The problem at this site is how to cover a surface crowded with acidic side chains while also fitting the aromatic rings between them. Burying a carboxylate costs it its water, while an exposed ring offers nonpolar surface to cover. The target is a polymerase from Flavobacterium, possibly just one domain of it, and the binder is a 76-residue minibinder.

Target sequence: MLEEAHYWNIIAASLKETSNQEDQELFLVSQLEKLTPEEIIGFRLRTDQLLYDTYNSELWCAAYIINHGCSDGGFEYFRCWLLSRGKKVFYDAKANPDSLLAVLDKEKKEYEFEGFWYVAVNAFKNTTQKELFNFIDYETFTTNDENYPILKFSWNIENPQTMQQICPVLYANLWLQHDK

Starting binder: KRPLTPAEKRELLEQYEAAKRAYEAALAANRNAGQGDYIARFGRPERNREDLRRRRAHRLALYEHMMDIYNQLYRR

The two are predicted to dock like this:
Amino acid sequence: MLEEAHYWNIIAASLKETSNQEDQELFLVSQLEKLTPEEIIGFRLRTDQLLYDTYNSELWCAAYIINHGCSDGGFEYFRCWLLSRGKKVFYDAKANPDSLLAVLDKEKKEYEFEGFWYVAVNAFKNTTQKELFNFIDYETFTTNDENYPILKFSWNIENPQTMQQICPVLYANLWLQHDK
Amino acid sequence: KRPLTPAEKRELLEQYEAAKRAYEAALAANRNAGQGDYIARFGRPERNREDLRRRRAHRLALYEHMMDIYNQLYRR
Repeated sequence: MLEEAHYWNIIAASLKETSNQEDQELFLVSQLEKLTPEEIIGFRLRTDQLLYDTYNSELWCAAYIINHGCSDGGFEYFRCWLLSRGKKVFYDAKANPDSLLAVLDKEKKEYEFEGFWYVAVNAFKNTTQKELFNFIDYETFTTNDENYPILKFSWNIENPQTMQQICPVLYANLWLQHDK
Repeated sequence: KRPLTPAEKRELLEQYEAAKRAYEAALAANRNAGQGDYIARFGRPERNREDLRRRRAHRLALYEHMMDIYNQLYRR
């Protein structure tokens, strides 16, 4: 895996140099193209690990409130968005999903960034003309799809107090305050 | 590499816009797929791993096709 400090420095540069997700995606691809093929693979593996580390009920509750719904696929792209916000935002949200209110943009409707998932795949193909996933043996990694846990949710929308207990600030500001 | 002619650029732009629409439709389908409302109402999420893999492979193919056209337009 890529060194975590190097990973976050790449993300931080993308935030400094761009102002939207489309430009950030293209910037990340261009920066990754400057790395060795092994480092590009390392970026993908680090991304896989960080996505795996945030696959939990409590963060999913926050995603559900923020996006007004969140399927399994939607949750993956929400976590991609979270990664794209940098180290501090990522670890603050991992520790307490309710922290995310402070970083939301009132003009944005959905917090999903699937393009982030592809940046290493694209950079690897652009520089090597090969498919990145042919070079990863996921059977050796905990991030293999087969190793993802079946989550026991501590919340549901039929009992809103369960959501409020996890994310009181997000709930009060985004769930209760919005028009039906 | 030589500059694109205006006709070549128009053709690639049309192809890019079509590829982008197909990719964005697959994103929307993935966002709406799965059991988001069911999960939020009844709990106990169950990953349909085969379905997830198929949808991911489909989106990857669409993304790569879109980016191939993008590269022909802007990164030649």

All structures and binding effects here are computed rather than measured, so they may be mistaken. Each variant is made from the current lead, initially the starting binder, and compared with it.

## Variant 1: positions 40 and 67

Ala40 to Val with Met67 to Lys is predicted to be strongly detrimental. In the lead, Ala40 in helix 2 nestles against the target's Tyr64, Trp155 and Ile157, sharing a backbone hydrogen bond with Ile157. Met67 in helix 3 rests on the target's Asn122. The variant has no reliable docked structure, and neither substitution can be singled out.

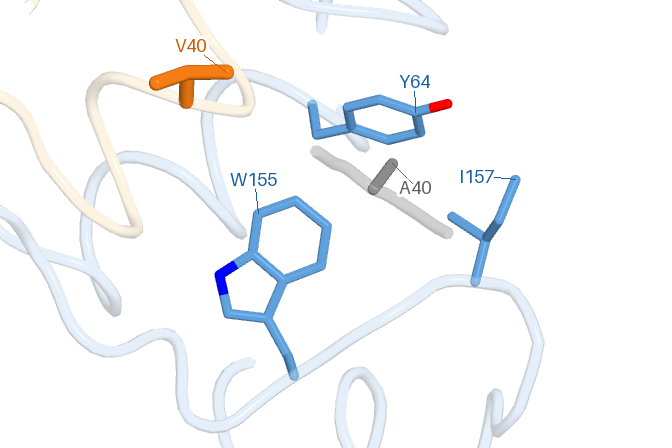
Ala40 to Val, overlaid on the earlier pose, with the old side chain gray, the new one orange and target residues Tyr64, Trp155 and Ile157 blue. Each close-up shows one of several predicted models, with close polar atoms joined by dashes; the discussion ignores those that don't recur across predictions.

## Variant 2: positions 40 and 60

Next comes Ala40 to Gly with Leu60 to Gln, and the expected result is a far looser binder. No dependable pose emerges. Glycine removes a packing methyl group and tends to destabilize helices, while glutamine puts an amide where leucine meets the target's Tyr118 and Phe133. Either could be responsible.

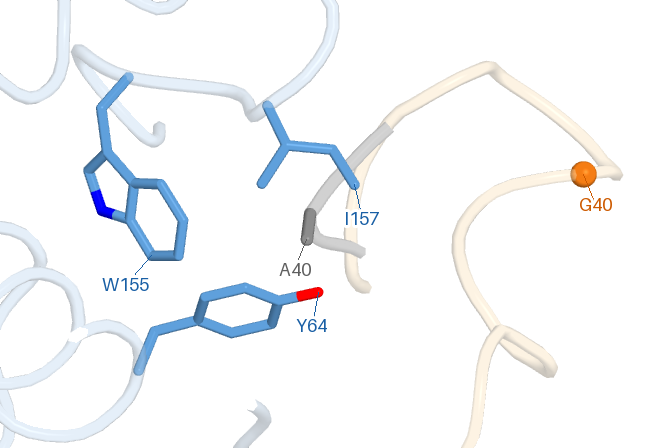
Ala40 to Gly, overlaid on the earlier pose, with target Tyr64, Trp155 and Ile157.

## Variant 3: position 31

Bottom line on Arg31 to Ile: much poorer predicted binding. Arg31 in helix 1 forms salt bridges with the target's Glu110 and Glu112, plus a backbone hydrogen bond to Ser71. The variant cannot be placed with confidence, presumably because isoleucine offers those carboxylates neither charge nor side-chain hydrogen bonds.

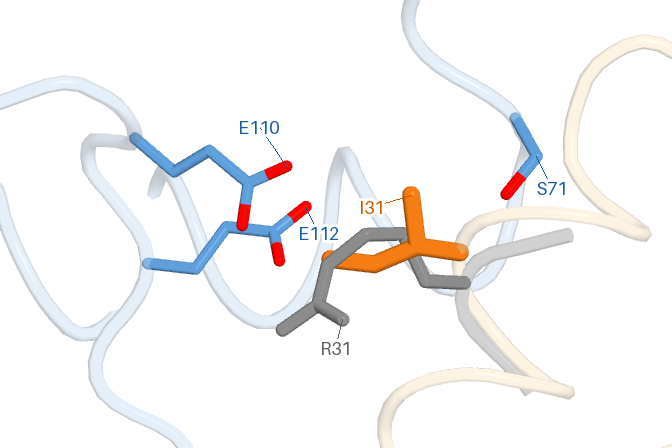
Arg31 to Ile, overlaid on the earlier pose, with target Ser71, Glu110 and Glu112.

## Variant 4: position 40

With Ala40 to Pro in place, the binder is expected to bind far worse, and its pose is uncertain. Proline lacks a backbone NH and constrains the chain, so it may distort helix 2 where it meets the target's Trp155 and Ile157.

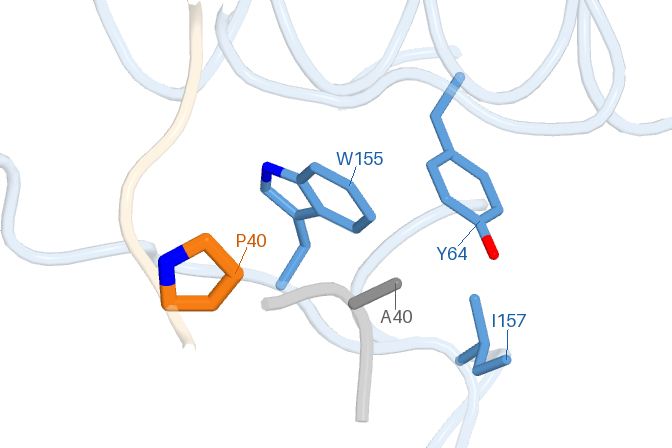
Ala40 to Pro, overlaid on the earlier pose, with target Tyr64, Trp155 and Ile157.

## Variant 5: position 49

The computed verdict on Arg49 to Val is strongly beneficial. Arg49 in helix 3 hydrogen-bonds to the backbone of the target's Asp145 and Tyr148 and lies against Asp145 and Glu146. Valine keeps only the packing, while the binder's Arg53 gains a hydrogen bond to the target's Asn144. Arg49 makes no salt bridge despite its acidic surroundings, so a compact side chain may cover the same surface more cheaply and let Arg53 settle. This becomes the current lead.

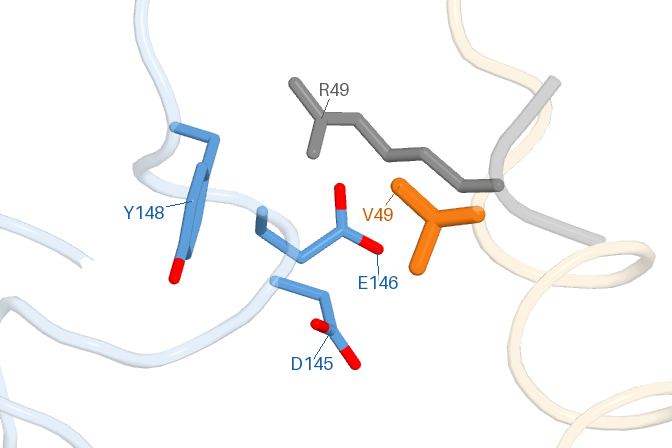
Arg49 to Val with target Asp145, Glu146 and Tyr148.

## Variant 6: positions 40 and 52

Here it is Ala40 to Val with Leu52 to Gln, giving a much looser binder in the model and no trustworthy pose. Leu52 in helix 3 only grazes the target's Asp72 and Asp145. Suspicion falls on Val40, now present in two poorly ranked variants, but it has not been tested alone.

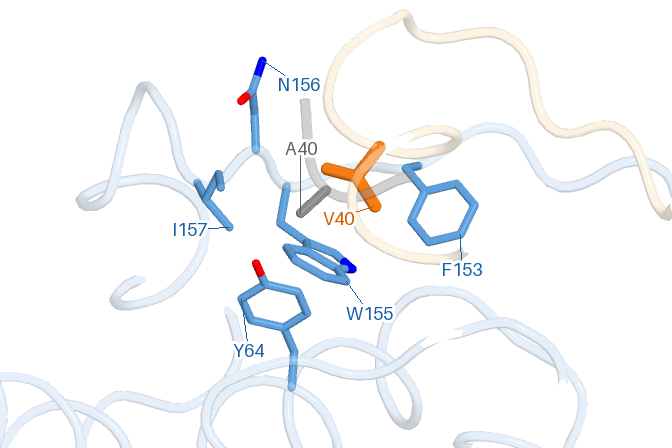
Ala40 to Val with target Tyr64, Phe153, Trp155, Asn156 and Ile157.

## Variant 7: position 40

For Ala40 to Ile, predicted binding is essentially unaffected. Isoleucine keeps the target's Tyr64 and Trp155 and reaches Phe153, but gives up Ile157 and its backbone hydrogen bond. The binder's Ile39 also slips off the target's Trp60. This looks like an even trade, and it means bulk alone cannot explain the valine results. Ala40 stays.

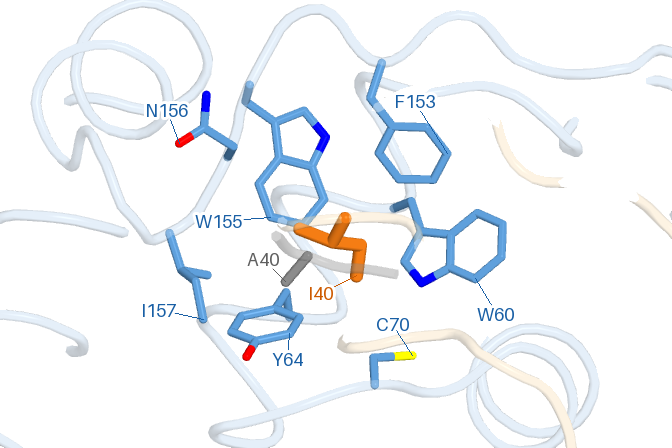
Ala40 to Ile with target Trp60, Tyr64, Cys70, Phe153, Trp155, Asn156 and Ile157.

## Variant 8: position 53

With Arg53 to Asn, the binder is predicted to bind far worse. Arg53 in helix 3 hydrogen-bonds to the target's Asn144 and pairs with Asp145 and Glu146, whereas asparagine only brushes Asp145. Farther away, the binder's Tyr23 and Leu60 lose their packing on the target's Tyr118 and Phe133, respectively. The penalty may therefore reflect a wider shift in the fit, and cannot simply be assigned to the missing charge.

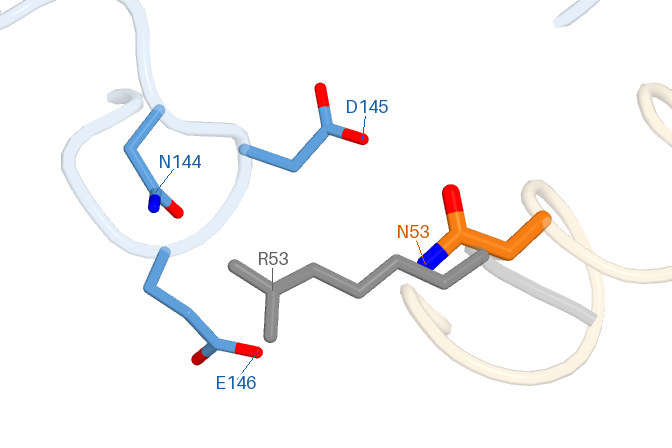
Arg53 to Asn with target Asn144, Asp145 and Glu146.

## Variant 9: position 27

Leu27 to Gln comes out as beneficial in the prediction. Leucine in helix 1 presses a nonpolar side chain against the target's Glu114. Glutamine hydrogen-bonds to that carboxylate instead, and adds packing and a backbone hydrogen bond with the target's Tyr77. Giving the acid a polar partner is a likely source of the gain. Gln27 joins Val49 in the current lead.

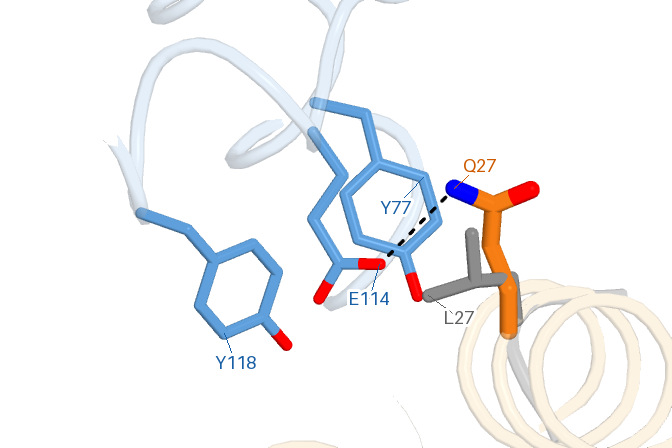
Leu27 to Gln with target Tyr77, Glu114 and Tyr118.

## Variant 10: positions 49 and 70

Combining Val49 to Leu with Tyr70 to Trp gives a binder modelled as about as tight as the lead. Leucine still covers the target's Asp145 and Glu146, and tryptophan, late in helix 3, still rests on its Leu26. The larger side chains find no new partners, while the binder's Arg53 loses its hydrogen bond to Asn144 and Arg56 its salt bridge to Glu76. Neither substitution is kept.

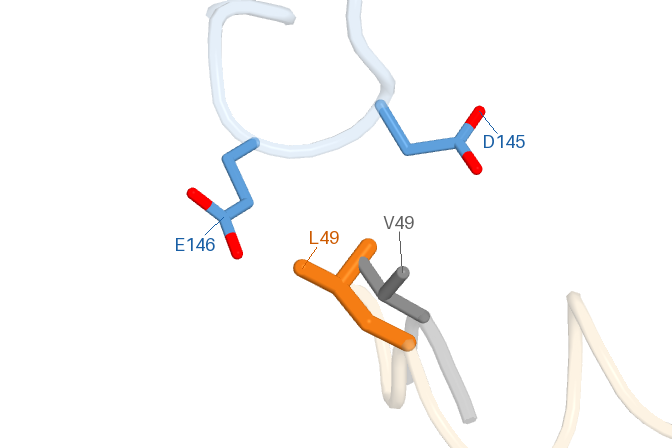
Val49 to Leu with target Asp145 and Glu146.

## Variant 11: positions 16 and 27

The upshot of Tyr16 to Glu with Gln27 to Asn is poorer predicted binding. Position 16 in helix 1 has no lasting target contact either way. The shorter Asn27 hydrogen-bonds to the target's Tyr77 but merely packs on Glu114, and the binder's Arg59 loses its salt bridge to that glutamate. Lost reach is a reasonable explanation, though Glu16 also adds negative charge against an acidic target.

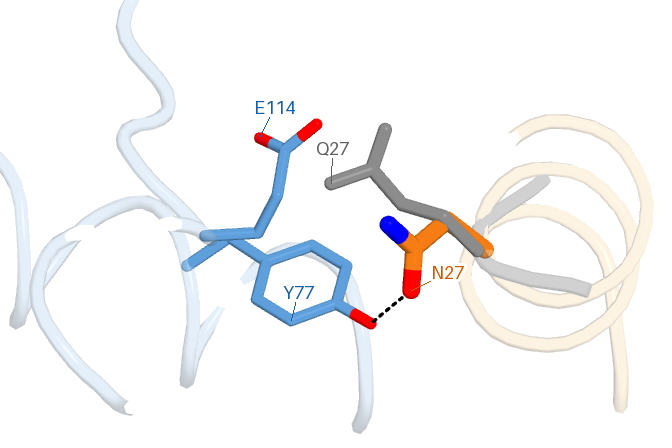
Gln27 to Asn with target Tyr77 and Glu114.

## Variant 12: positions 23 and 63

Given Tyr23 to Gln and Tyr63 to Glu, the binder is expected to bind much worse, with no convincing pose. In the lead, Tyr23 in helix 1 and Tyr63 in helix 3 both pack on the target's Tyr118, and they hydrogen-bond to its Glu114 and Glu25, respectively. Losing both rings while placing an acid near Glu25 could account for this, but the effects cannot be separated.

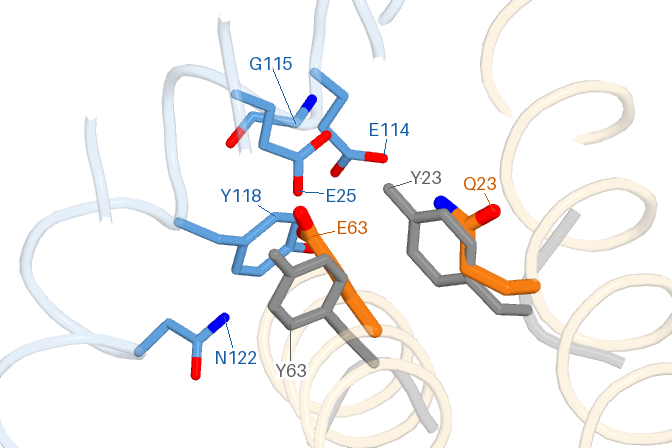
Tyr63 to Glu and Tyr23 to Gln, overlaid on the earlier pose, with target Glu25, Glu114, Gly115, Tyr118 and Asn122.

## Variant 13: position 59

The prediction for Arg59 to Phe is strongly detrimental. Arg59 in helix 3 forms a salt bridge with the target's Glu114, and the variant yields no reliable complex. A rigid ring with no hydrogen-bond donor probably suits that carboxylate poorly.

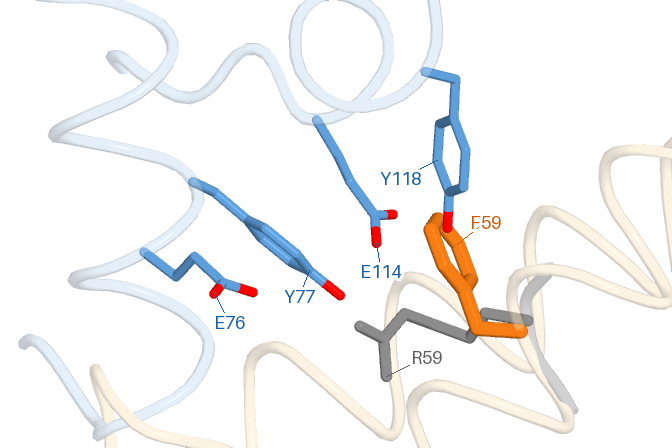
Arg59 to Phe, overlaid on the earlier pose, with target Glu76, Tyr77, Glu114 and Tyr118.

## Variant 14: positions 42 and 59

Now it is Phe42 to Thr with Arg59 to Asn, and the result is a tighter binder in the model. Position 42 in helix 2 makes no persistent target contact before or after. Asn59 replaces the salt bridge to the target's Glu114 with a hydrogen bond, suggesting that a neutral donor suffices.

Helix 1 also adjusts: Asn30 gains a backbone hydrogen bond to the target's Ser71, Arg31 packs on Glu110, Tyr23 trades its hydrogen bond to Glu114 for packing, and Gln27 leaves Tyr77. Neither substitution can be credited alone, and both enter the current lead.

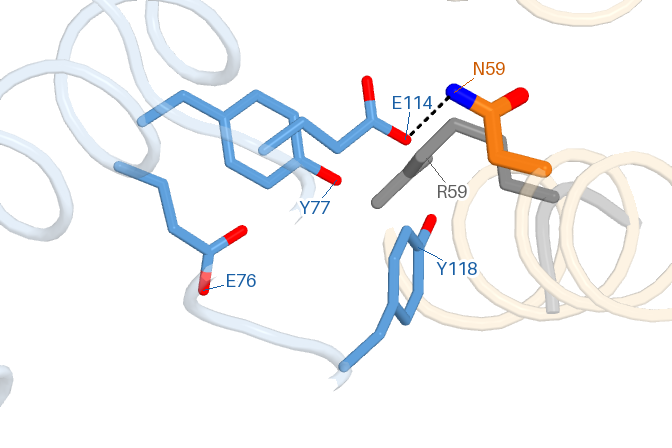
Arg59 to Asn with target Glu76, Tyr77, Glu114 and Tyr118.

## Variant 15: position 64

In short, Glu64 to Gln leaves predicted binding about unchanged. Glu64 in helix 3 pairs with the target's Lys125 but sits near the like-charged Glu131. Glutamine hydrogen-bonds to Glu131 instead, while the binder's Asp68 takes over the salt bridge to Lys125. The gains and losses seem to cancel, and Glu64 stays.

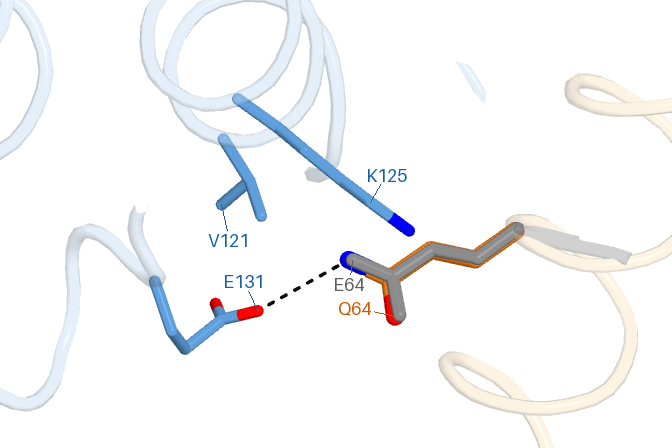
Glu64 to Gln with target Val121, Lys125 and Glu131.

## Variant 16: positions 45 and 53

Carrying Pro45 to Val and Arg53 to Lys, the binder is expected to bind about the same. In the loop after helix 2, valine keeps proline's contacts with the target's Trp60 and Phe153 but loses Leu151, and the binder's Gly43 loses a backbone hydrogen bond to Phe153. Lys53 hardly reaches the target's Asp145. The binder's Arg44 moving away from the like-charged Lys152 may compensate, but the contacts do not fully explain the tolerance. The lead stands.

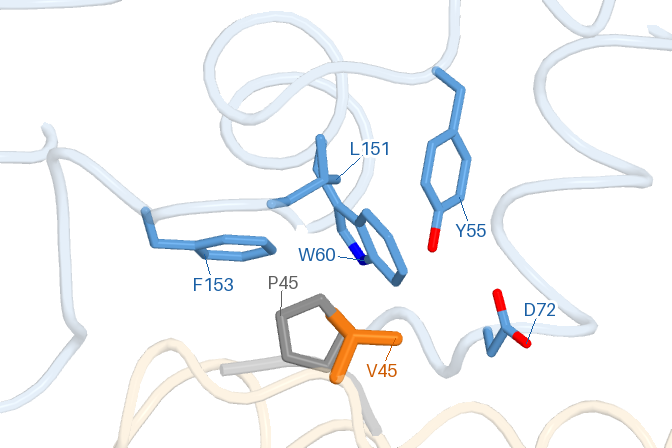
Pro45 to Val with target Tyr55, Trp60, Asp72, Leu151 and Phe153.

## Variant 17: positions 31 and 53

Arg31 to His with Arg53 to Ser is computed to be inconsequential. Histidine keeps the backbone hydrogen bond to the target's Ser71 and replaces the salt bridges to Glu110 and Glu112 with hydrogen bonds, which isoleucine could not do. Ser53 makes no stable target contact. Arg53's salt bridges thus appear dispensable in this combination, leaving the earlier asparagine penalty unresolved. Neither substitution is carried forward.

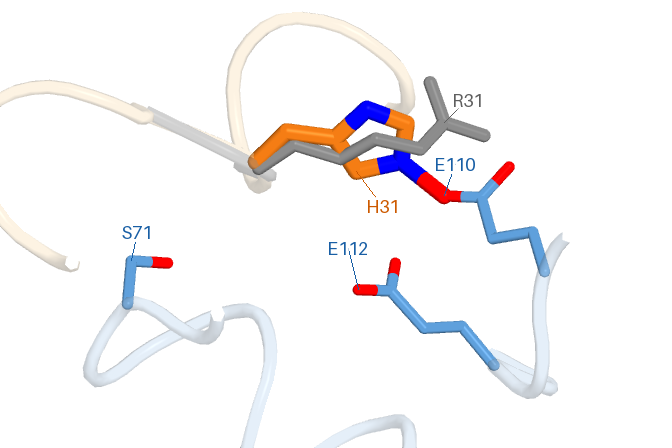
Arg31 to His with target Ser71, Glu110 and Glu112.

## Variant 18: position 23

The substitution here is Tyr23 to Phe, and the binder is predicted to be about as tight as the lead. Both rings pack on the target's Glu114 and Tyr118, although the binder's Tyr63 loses its packing on Glu25. The hydroxyl at position 23 appears to contribute little in this lead, which is retained.

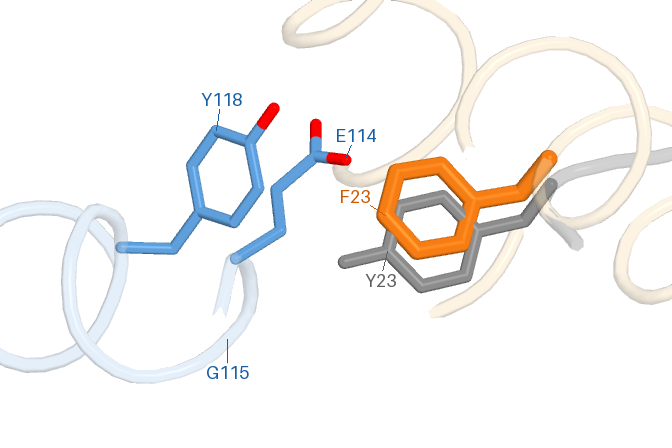
Tyr23 to Phe with target Glu114, Gly115 and Tyr118.

## What the predictions favor

The best design overall is variant 14, carrying Leu27 to Gln, Phe42 to Thr, Arg49 to Val and Arg59 to Asn. It is predicted to bind far better than the start, with a confidently modelled interface.

Final binder: KRPLTPAEKRELLEQYEAAKRAYEAAQAANRNAGQGDYIARTGRPERNVEDLRRRRAHNLALYEHMMDIYNQLYRR

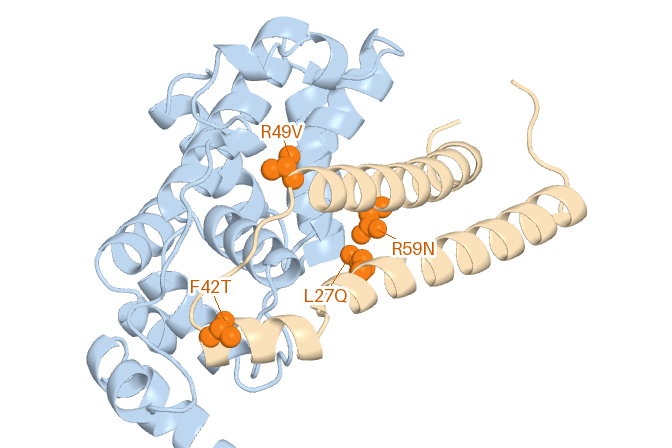
The final complex, with the target pale blue, the binder pale orange and side chains that differ from the start as orange spheres.

Around the target's Glu110, Glu112 and Glu114, the predictions favor hydrogen-bond donors, which need not be charged: Arg or His at binder position 31, Asn or Arg at 59, and Gln at 27, although Gln27's own contacts fade in the final model. Avoid nonpolar side chains such as Ile31 and Phe59 here.

Nearby acids do not automatically call for arginine, however. Against the target's Asp145 and Glu146, position 49 favors an aliphatic residue, with Val giving the largest predicted gain. Arg is a sound choice at 53, where Lys and Ser are tolerated in paired substitutions but Asn fares badly.

The target's aromatic patches appear to want nonpolar cover. Binder residues Ile39, Ala40 and Pro45 occupy the one formed by Trp60, Tyr64, Phe153 and Trp155. Position 40 accepts Ala or Ile; avoid Pro, and treat Val and Gly as suspect. Around the target's Tyr118, the predictions favor keeping Tyr or Phe at binder position 23, together with Leu60 and Tyr63, though polar replacements at these three positions have only been tried in pairs.